Interviewer: The target is the alkylhydroperoxidase AhpD domain protein from Rhodobacterales.

Target sequence: MPRLPSLNENAALSDLFARFPGNAAPIIALVEEIMRGEGARDIAEREFIAAYASALNACAFCTGSHVIFAEAFGIAPGLIEQSLEDLDAAEISPPLREVLRYLQALNALPHRLTQADMDRVLTAGVSEAALVEALEISGLFNMMNRIIEGAGVAFDPRSDPQSHSVNAMRGAPRNHHYV

Starting minibinder: RRPITPEQVERLLRAHDRVEANVDDDDAFREAMRDFVKLLIEVFGPREASYLFHFLSFGQIREFLEELLRELQ

A model of the two together, with the target as the first chain:
């Protein structure tokens, strides 16, 4: 449910940006460039990282929407959830596993990253460019998750009748955010 | 530029209907949603599809598609 008085109970991210358009255009452009621009990582993996970071921040809306997009681009269904449950057991590449481990440690407040953490990622075969790209995705979704959760624009089945067709099947808050 | 056809929009509306028809079956719902997103990417390209899906509610996407269909007819 939205926390801002001027937004209705069914507010989506687009409604937030329409009501408060100040920095919306550069934010949308940044999302588009980081997630769809040229880079070291294909779109499927960028979506994977976005979903993973969003789950670490408990942003169910962003987690659900980016899981679906990652799977649409070829990530095996359920793999992102498996990675969140047990990163070491997940059937993902060693480079991706070590990137996700680094991002999990970075996401802690305060983080306690060391050079040994960085060396572990690089030793797994991650290029510096690919790591910087993952850092950009992580930072972007930390910003977006906080905007979304802070404004309360995630769907709430108690206040959004249109979301019932999507949310009703889940029963859990996390799954209620599939648009 | 790249013309979107009424037939493509009608396919998207049917795919949208299939998502809503499967809300009570977790696996079918997720598969229908992936199918919808794949078609959204096919019709609009990956950048516009990402905007539509991530920034709009599922109901707002339908409203957009219905309006687009009216404009194309």
């Amino acid at each position: 449910m939205p926390r801002l008085p001027s937004l209705n109970e069914n507010a989506a991210l687009s409604d937030l940006f329409a009501r408060f358009p100040g920095n919306a255009a550069p934010i949308i452009a940044l999302v588009e460039e980081i997630m769809r621009g040229e880079g070291a990582r294909d779109i499927a993996e960028r979506e994977f990282i976005a979903a993973y970071a969003s789950a670490l921040n408990a942003c169910a809306f962003c987690t659900g929407s980016h899981v679906i997009f990652a799977e649409a681009f070829g990530i095996a269904p359920g793999l992102i959830e498996q990675s969140l449950e047990d990163l070491d057991a997940a059937e993902i590449s060693p480079p991706l596993r070590e990137v996700l481990r680094y991002l999990q440690a970075l996401n802690a407040l305060p983080h306690r990253l060391t050079q040994a953490d960085m060396d572990r990622v690089l030793t797994a075969g991650v290029s510096e460019a690919a790591l910087v790209e993952a850092l950009e995705i992580s930072g972007l979704f930390n910003m977006m998750n906080r905007i979304i959760e802070g404004a309360g624009v995630a769907f709430d089945p108690r206040s959004d009748p249109q979301s019932h067709s999507v949310n009703a099947m889940r029963g859990a808050p996390r799954n209620h955010h599939y648009v | 530029r790249r013309p979107i056809t009424p037939e493509q929009v009608e396919r998207l509306l049917r795919a949208h209907d299939r998502v809503e028809a499967n809300v009570d079956d977790d696996d079918a719902f997720r598969e229908a949603m992936r199918d919808f997103v794949k078609l959204l990417i096919e019709v609009f390209g990956p950048r516009e599809a990402s905007y539509l899906f991530h920034f709009l509610s599922f109901g707002q996407i339908r409203e957009f598609l219905e309006e687009l269909l009216r404009e194309l007819q």

Designer: All structures and outcomes here are computed, and none is confirmed by experiment.

Interviewer: The first binder mutant has R to M at position 30 and F to D at position 55. Harmful or helpful?

Designer: Harmful, the prediction says. On helix 2, M30 gives up arginine's salt bridges to target E71 and E81. On helix 3, D55 keeps its backbone hydrogen bonds to target S14 but loses the ring's packing against L13, F17 and I28. A carboxylate probably suits that greasy patch poorly, though either mutation could be responsible.

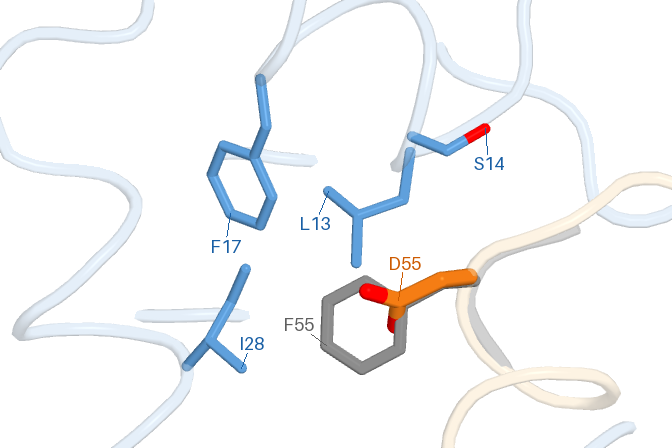
F to D at binder position 55 beside target L13, S14, F17 and I28, with the old side chain gray, the new one orange and target residues blue. In every panel, a dashed line is a polar contact in that particular model; the text goes by what most predictions agree on, which may be fewer bonds.

Interviewer: What's the verdict on S to Q at position 50?

Designer: Favourable: predicted binding improves, and this becomes the parent sequence. Serine on helix 3 hydrogen-bonds to target R36; the longer glutamine also lies against it, which may explain the gain. As the binder resettles, its V23 backbone bonds to target R158 and its F55 reaches target V31, while its H54 loosens from target S65 and H66.

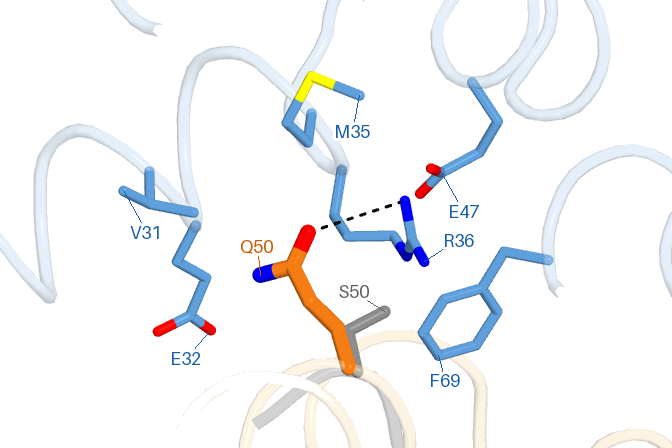
S to Q at binder position 50, with target E32, M35, R36 and F69.

Interviewer: What does F to M at position 55 do to the strength of the complex?

Designer: Nothing notable is predicted, so phenylalanine stays. Methionine loses target V31 but still covers L13, F17 and I28 and keeps the backbone bonds to S14. A flexible hydrophobic chain seems able to replace the ring.

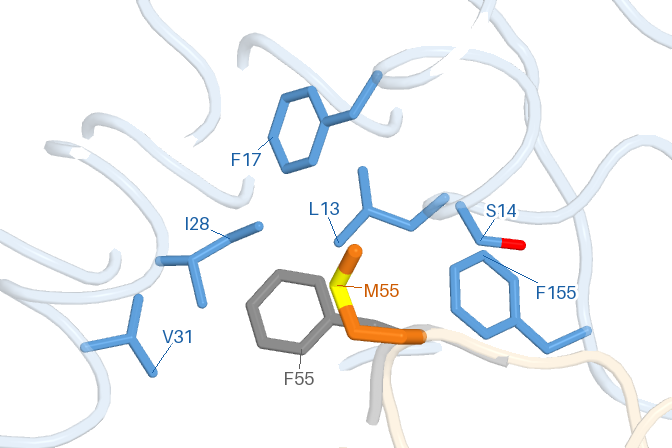
F to M at binder position 55, with target L13, F17, I28 and V31.

Interviewer: Label Q to S at position 50 with G to D at position 59 as gain, loss or neutral.

Designer: A predicted loss. Serine keeps the hydrogen bond to target R36 but gives back the packing. Position 59, on helix 4, has no lasting target contact with either residue. Undoing the earlier gain is a plausible cause, though the aspartate may contribute.

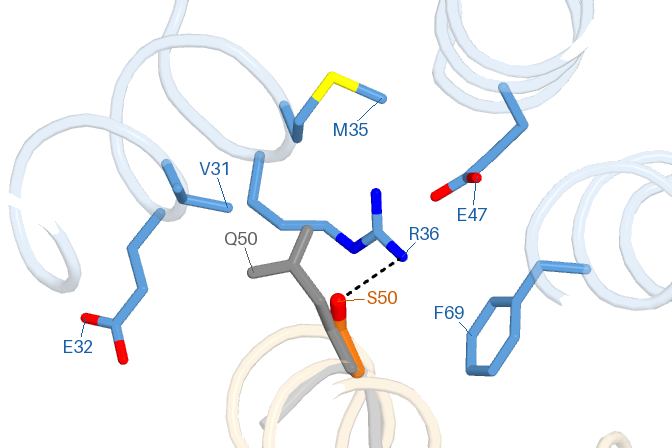
Q to S at binder position 50, with target E32, M35, R36 and F69.

Interviewer: Is D to Y at position 26 deleterious to binding?

Designer: No, it is predicted to be neutral, and isn't kept. The parent's D26, on helix 2, forms a salt bridge with target R158, whereas tyrosine finds no regular partner. Binder V23 loses its bond to R158 too, so both links look dispensable.

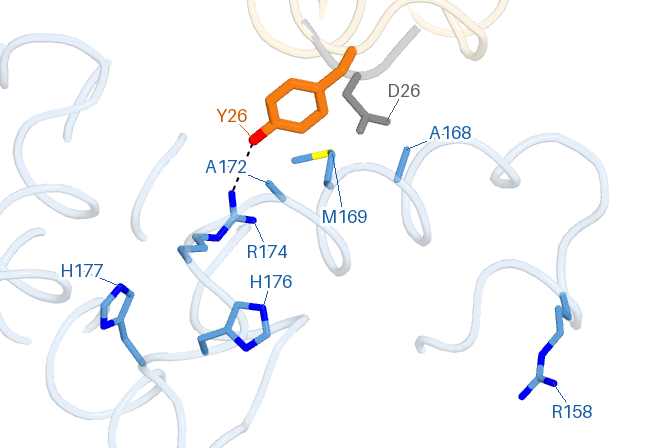
D to Y at binder position 26, with target R158, M169 and R174.

Interviewer: Does F to Y at position 55 make the binder less effective?

Designer: No, about equally effective in the model, so the parent sequence stands. Like methionine, tyrosine loses target V31 while retaining L13, F17, I28 and the backbone bonds to S14. The patch appears to tolerate a hydroxyl on a large, mostly nonpolar side chain.

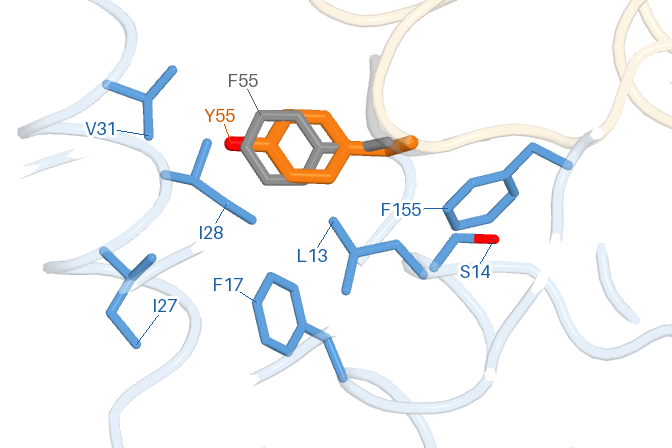
F to Y at binder position 55, with target L13, S14, F17 and I28.

Interviewer: Is Q to G at position 50 with F to Y at position 53 harmful or helpful?

Designer: Harmful, going by the prediction. On helix 3, Y53 meets target S65, I68 and F69 just as phenylalanine does. Glycine, however, only grazes target R36, with no hydrogen bond, and binder R47 slips off target E32. Glycine also tends to destabilize helices, making it the likelier cause, though it isn't tested alone.

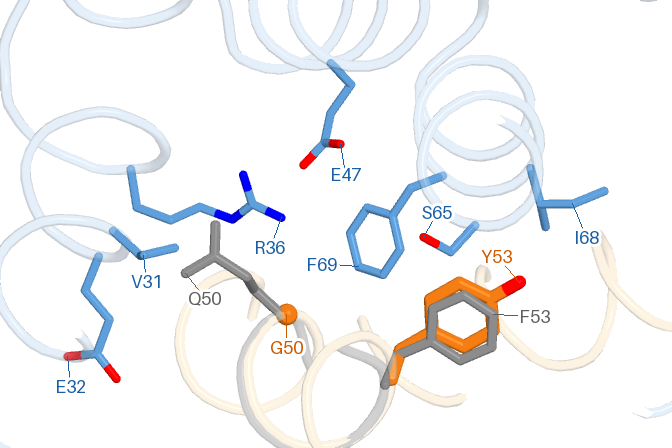
Q to G at binder position 50 and F to Y at position 53, with target R36, S65, I68 and F69.

Interviewer: What's the verdict on S to P at position 57?

Designer: Unfavourable, with weaker predicted binding. In the loop after helix 3, serine merely brushes target A12, while proline rests against S14 and H164. But binder F55 loses its backbone bonds to target S14, and binder F29 leaves target R158. Proline's rigid ring may bend the loop out of its bonding geometry.

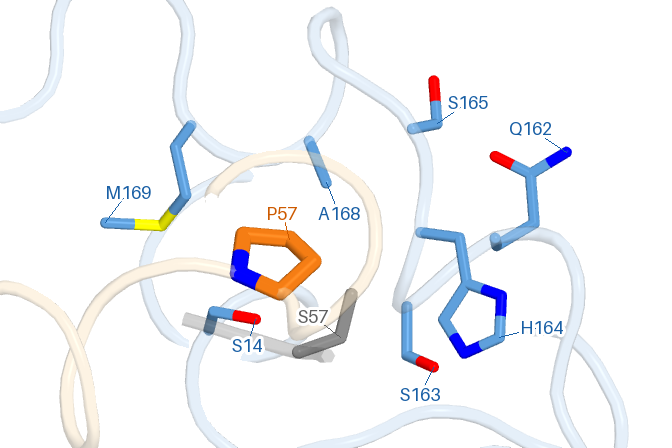
S to P at binder position 57, with target S14, S163 and H164.

Interviewer: What do R to H at position 30 and F to M at position 58 do to the complex?

Designer: Little to its predicted strength, and neither is kept. Histidine trades the salt bridges to target E71 and E81 for a hydrogen bond to E71 and contact with I68. On helix 4, M58 leans on target P157 as phenylalanine does. Those bridges seem replaceable, which points toward D55 as the first mutant's problem.

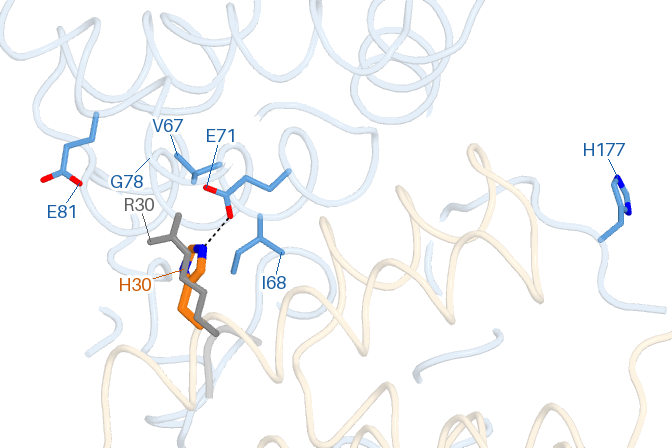
R to H at binder position 30, with target I68, E71 and E81.

Interviewer: Gain, loss or neutral for E to R at position 10 with R to V at position 34?

Designer: A predicted gain, and both enter the parent sequence. Position 10, on helix 1, stays clear of the target. On helix 2, valine gives up arginine's salt bridge to target E71 but nestles against I68, E71 and A72. A compact hydrophobic group may fit that helical surface better, though I can't separate its effect from the charge reversal at 10.

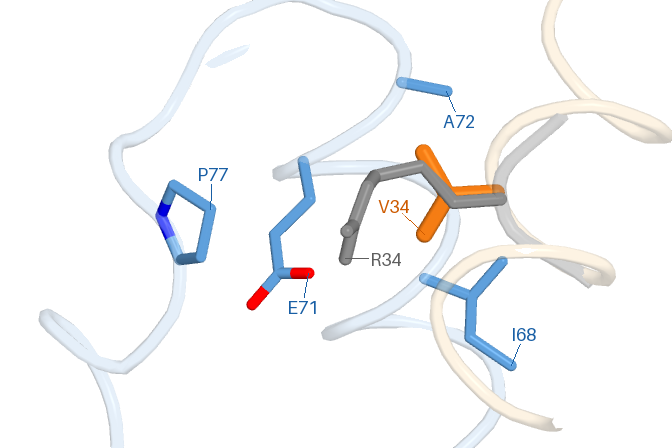
R to V at binder position 34, with target I68, E71 and A72.

Interviewer: Is A to W at position 49 deleterious?

Designer: Yes, predicted binding is far weaker, and it is discarded. Alanine on helix 3 only skims target F69, while tryptophan presses on F69 and F73. The binder moves, and its V37, I41 and F53 lose target I68, F69 and S65 respectively. The big ring probably wedges the helices apart.

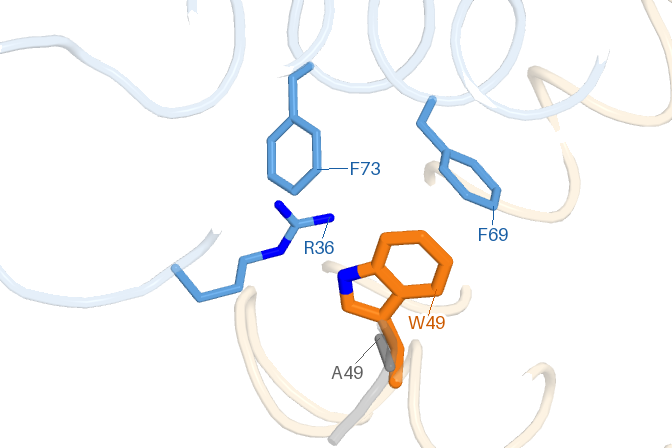
A to W at binder position 49, with target R36, F69 and F73.

Interviewer: Do R to H at position 30 and M to Q at position 33 make the binder less effective?

Designer: No, its predicted binding is much the same, so the parent sequence holds. Histidine again replaces the salt bridges with a hydrogen bond to target E71. Q33, also on helix 2, keeps methionine's contact with target I68 but drops P157. A polar chain of similar length seems acceptable there.

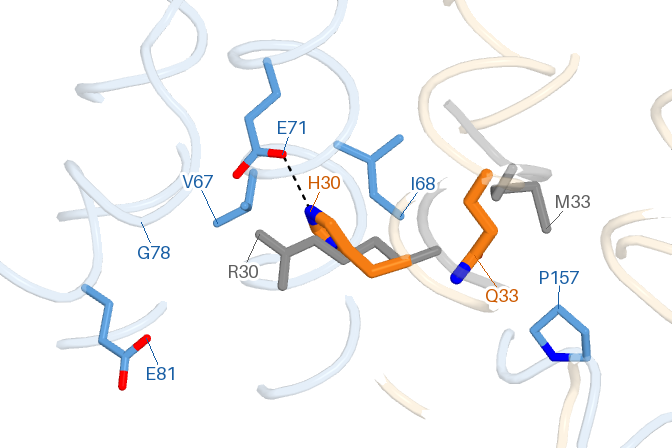
R to H at binder position 30 and M to Q at position 33, with target I68, E71, E81 and P157.

Interviewer: Harmful or helpful: D to G at position 24 with I to F at position 41?

Designer: The model says harmful. Loop position 24 has no settled target contact either way, and F41 on helix 2 meets target F69 and F73, as isoleucine does. Yet binder D26 and F29 lose target R158, and binder P46 loses target F73. Extra bulk or a floppier loop could cause that rearrangement.

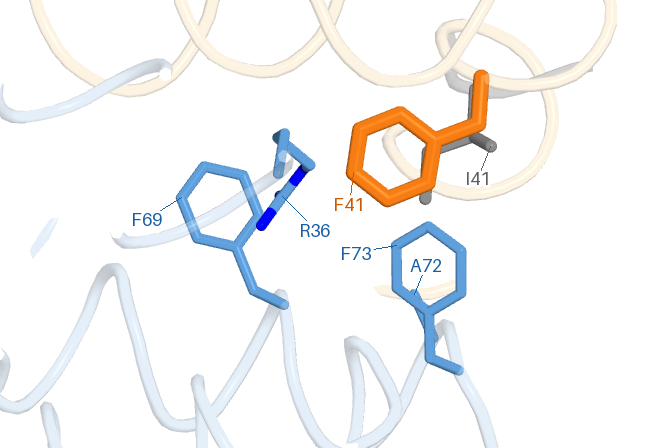
I to F at binder position 41, with target F69, A72 and F73.

Interviewer: And the verdict on H to F at position 54?

Designer: Neutral: predicted binding hardly changes, and histidine stays. It makes only glancing contacts from helix 3, whereas phenylalanine settles against target L13, C62, H66 and F141. Meanwhile binder Q50 loses its hydrogen bond to target R36, perhaps offsetting the added packing.

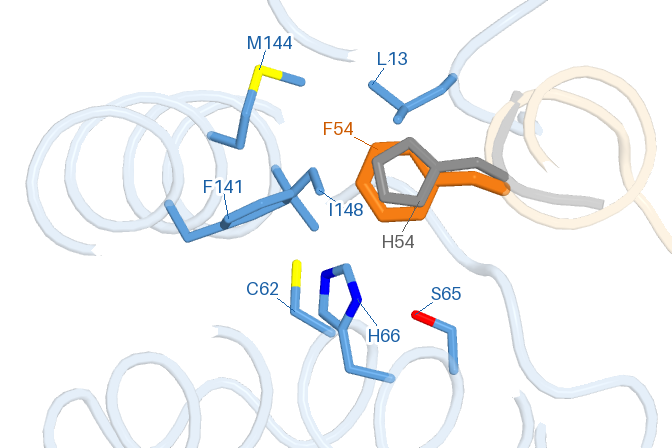
H to F at binder position 54, with target L13, C62, H66 and F141.

Interviewer: What do K to V at position 38 and F to S at position 55 do to the complex?

Designer: They are predicted to weaken it. V38 on helix 2 touches target A72, as lysine does. S55 keeps the backbone bonds to target S14 but abandons L13, F17, I28 and V31. This echoes aspartate and suggests the patch needs covering, although both mutants carry another change.

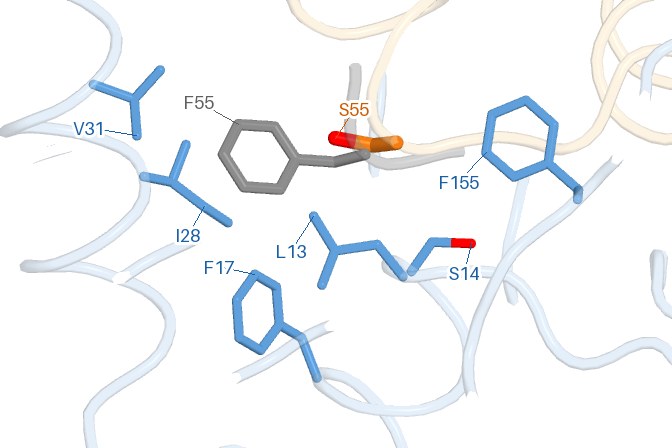
F to S at binder position 55, with target L13, F17, I28 and V31.

Interviewer: How would you label E to A at position 20?

Designer: Neutral in the prediction, and not adopted. The glutamate on helix 1 has no consistent target partner, and alanine only brushes target S163, so there seems little to gain or lose.

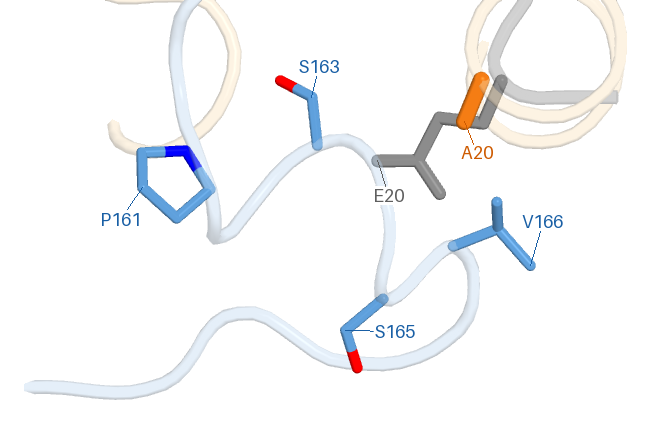
E to A at binder position 20, with target P161, S163 and V166.

Interviewer: Which design comes out best overall?

Designer: The one with S to Q at position 50, E to R at position 10 and R to V at position 34. Its predicted binding is far better than the starting design's, and its modelled interface is a confident one.

Final sequence: RRPITPEQVRRLLRAHDRVEANVDDDDAFREAMVDFVKLLIEVFGPREAQYLFHFLSFGQIREFLEELLRELQ

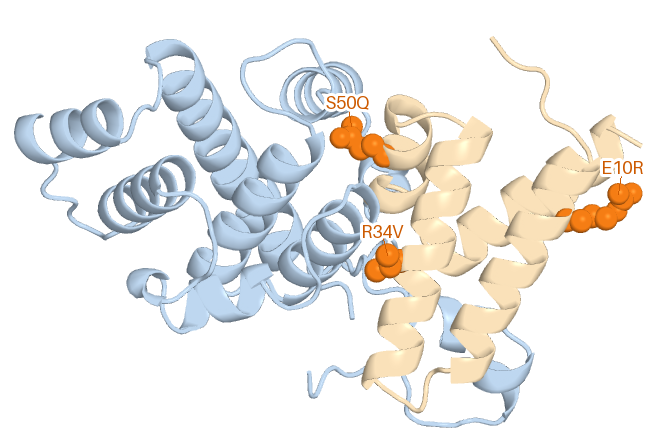
The whole final complex, with the target pale blue, the binder pale orange and side chains that differ from the start as orange spheres.

Interviewer: So what does this target want from a binder?

Designer: The predictions favour close hydrophobic packing over target I68, F69, A72 and F73, supplied by binder V34, V37, I41 and F53, with a small residue at 49. They favour a large, mostly nonpolar side chain at binder 55, whether F, M or Y, covering target L13, F17 and I28 while its backbone bonds to S14.

Among polar contacts, they favour glutamine at binder 50 against target R36. In the final model, binder R47 also pairs with target E32 and E33, and binder residues 57 to 59 hydrogen-bond to target D160, though their worth isn't isolated. The salt bridges from binder 26 and 30 appear optional.

The predictions argue against tryptophan at binder 49 and proline at 57 and, less certainly, against small polar residues at 55, a shorter residue at 50, and glycine at 24 combined with phenylalanine at 41.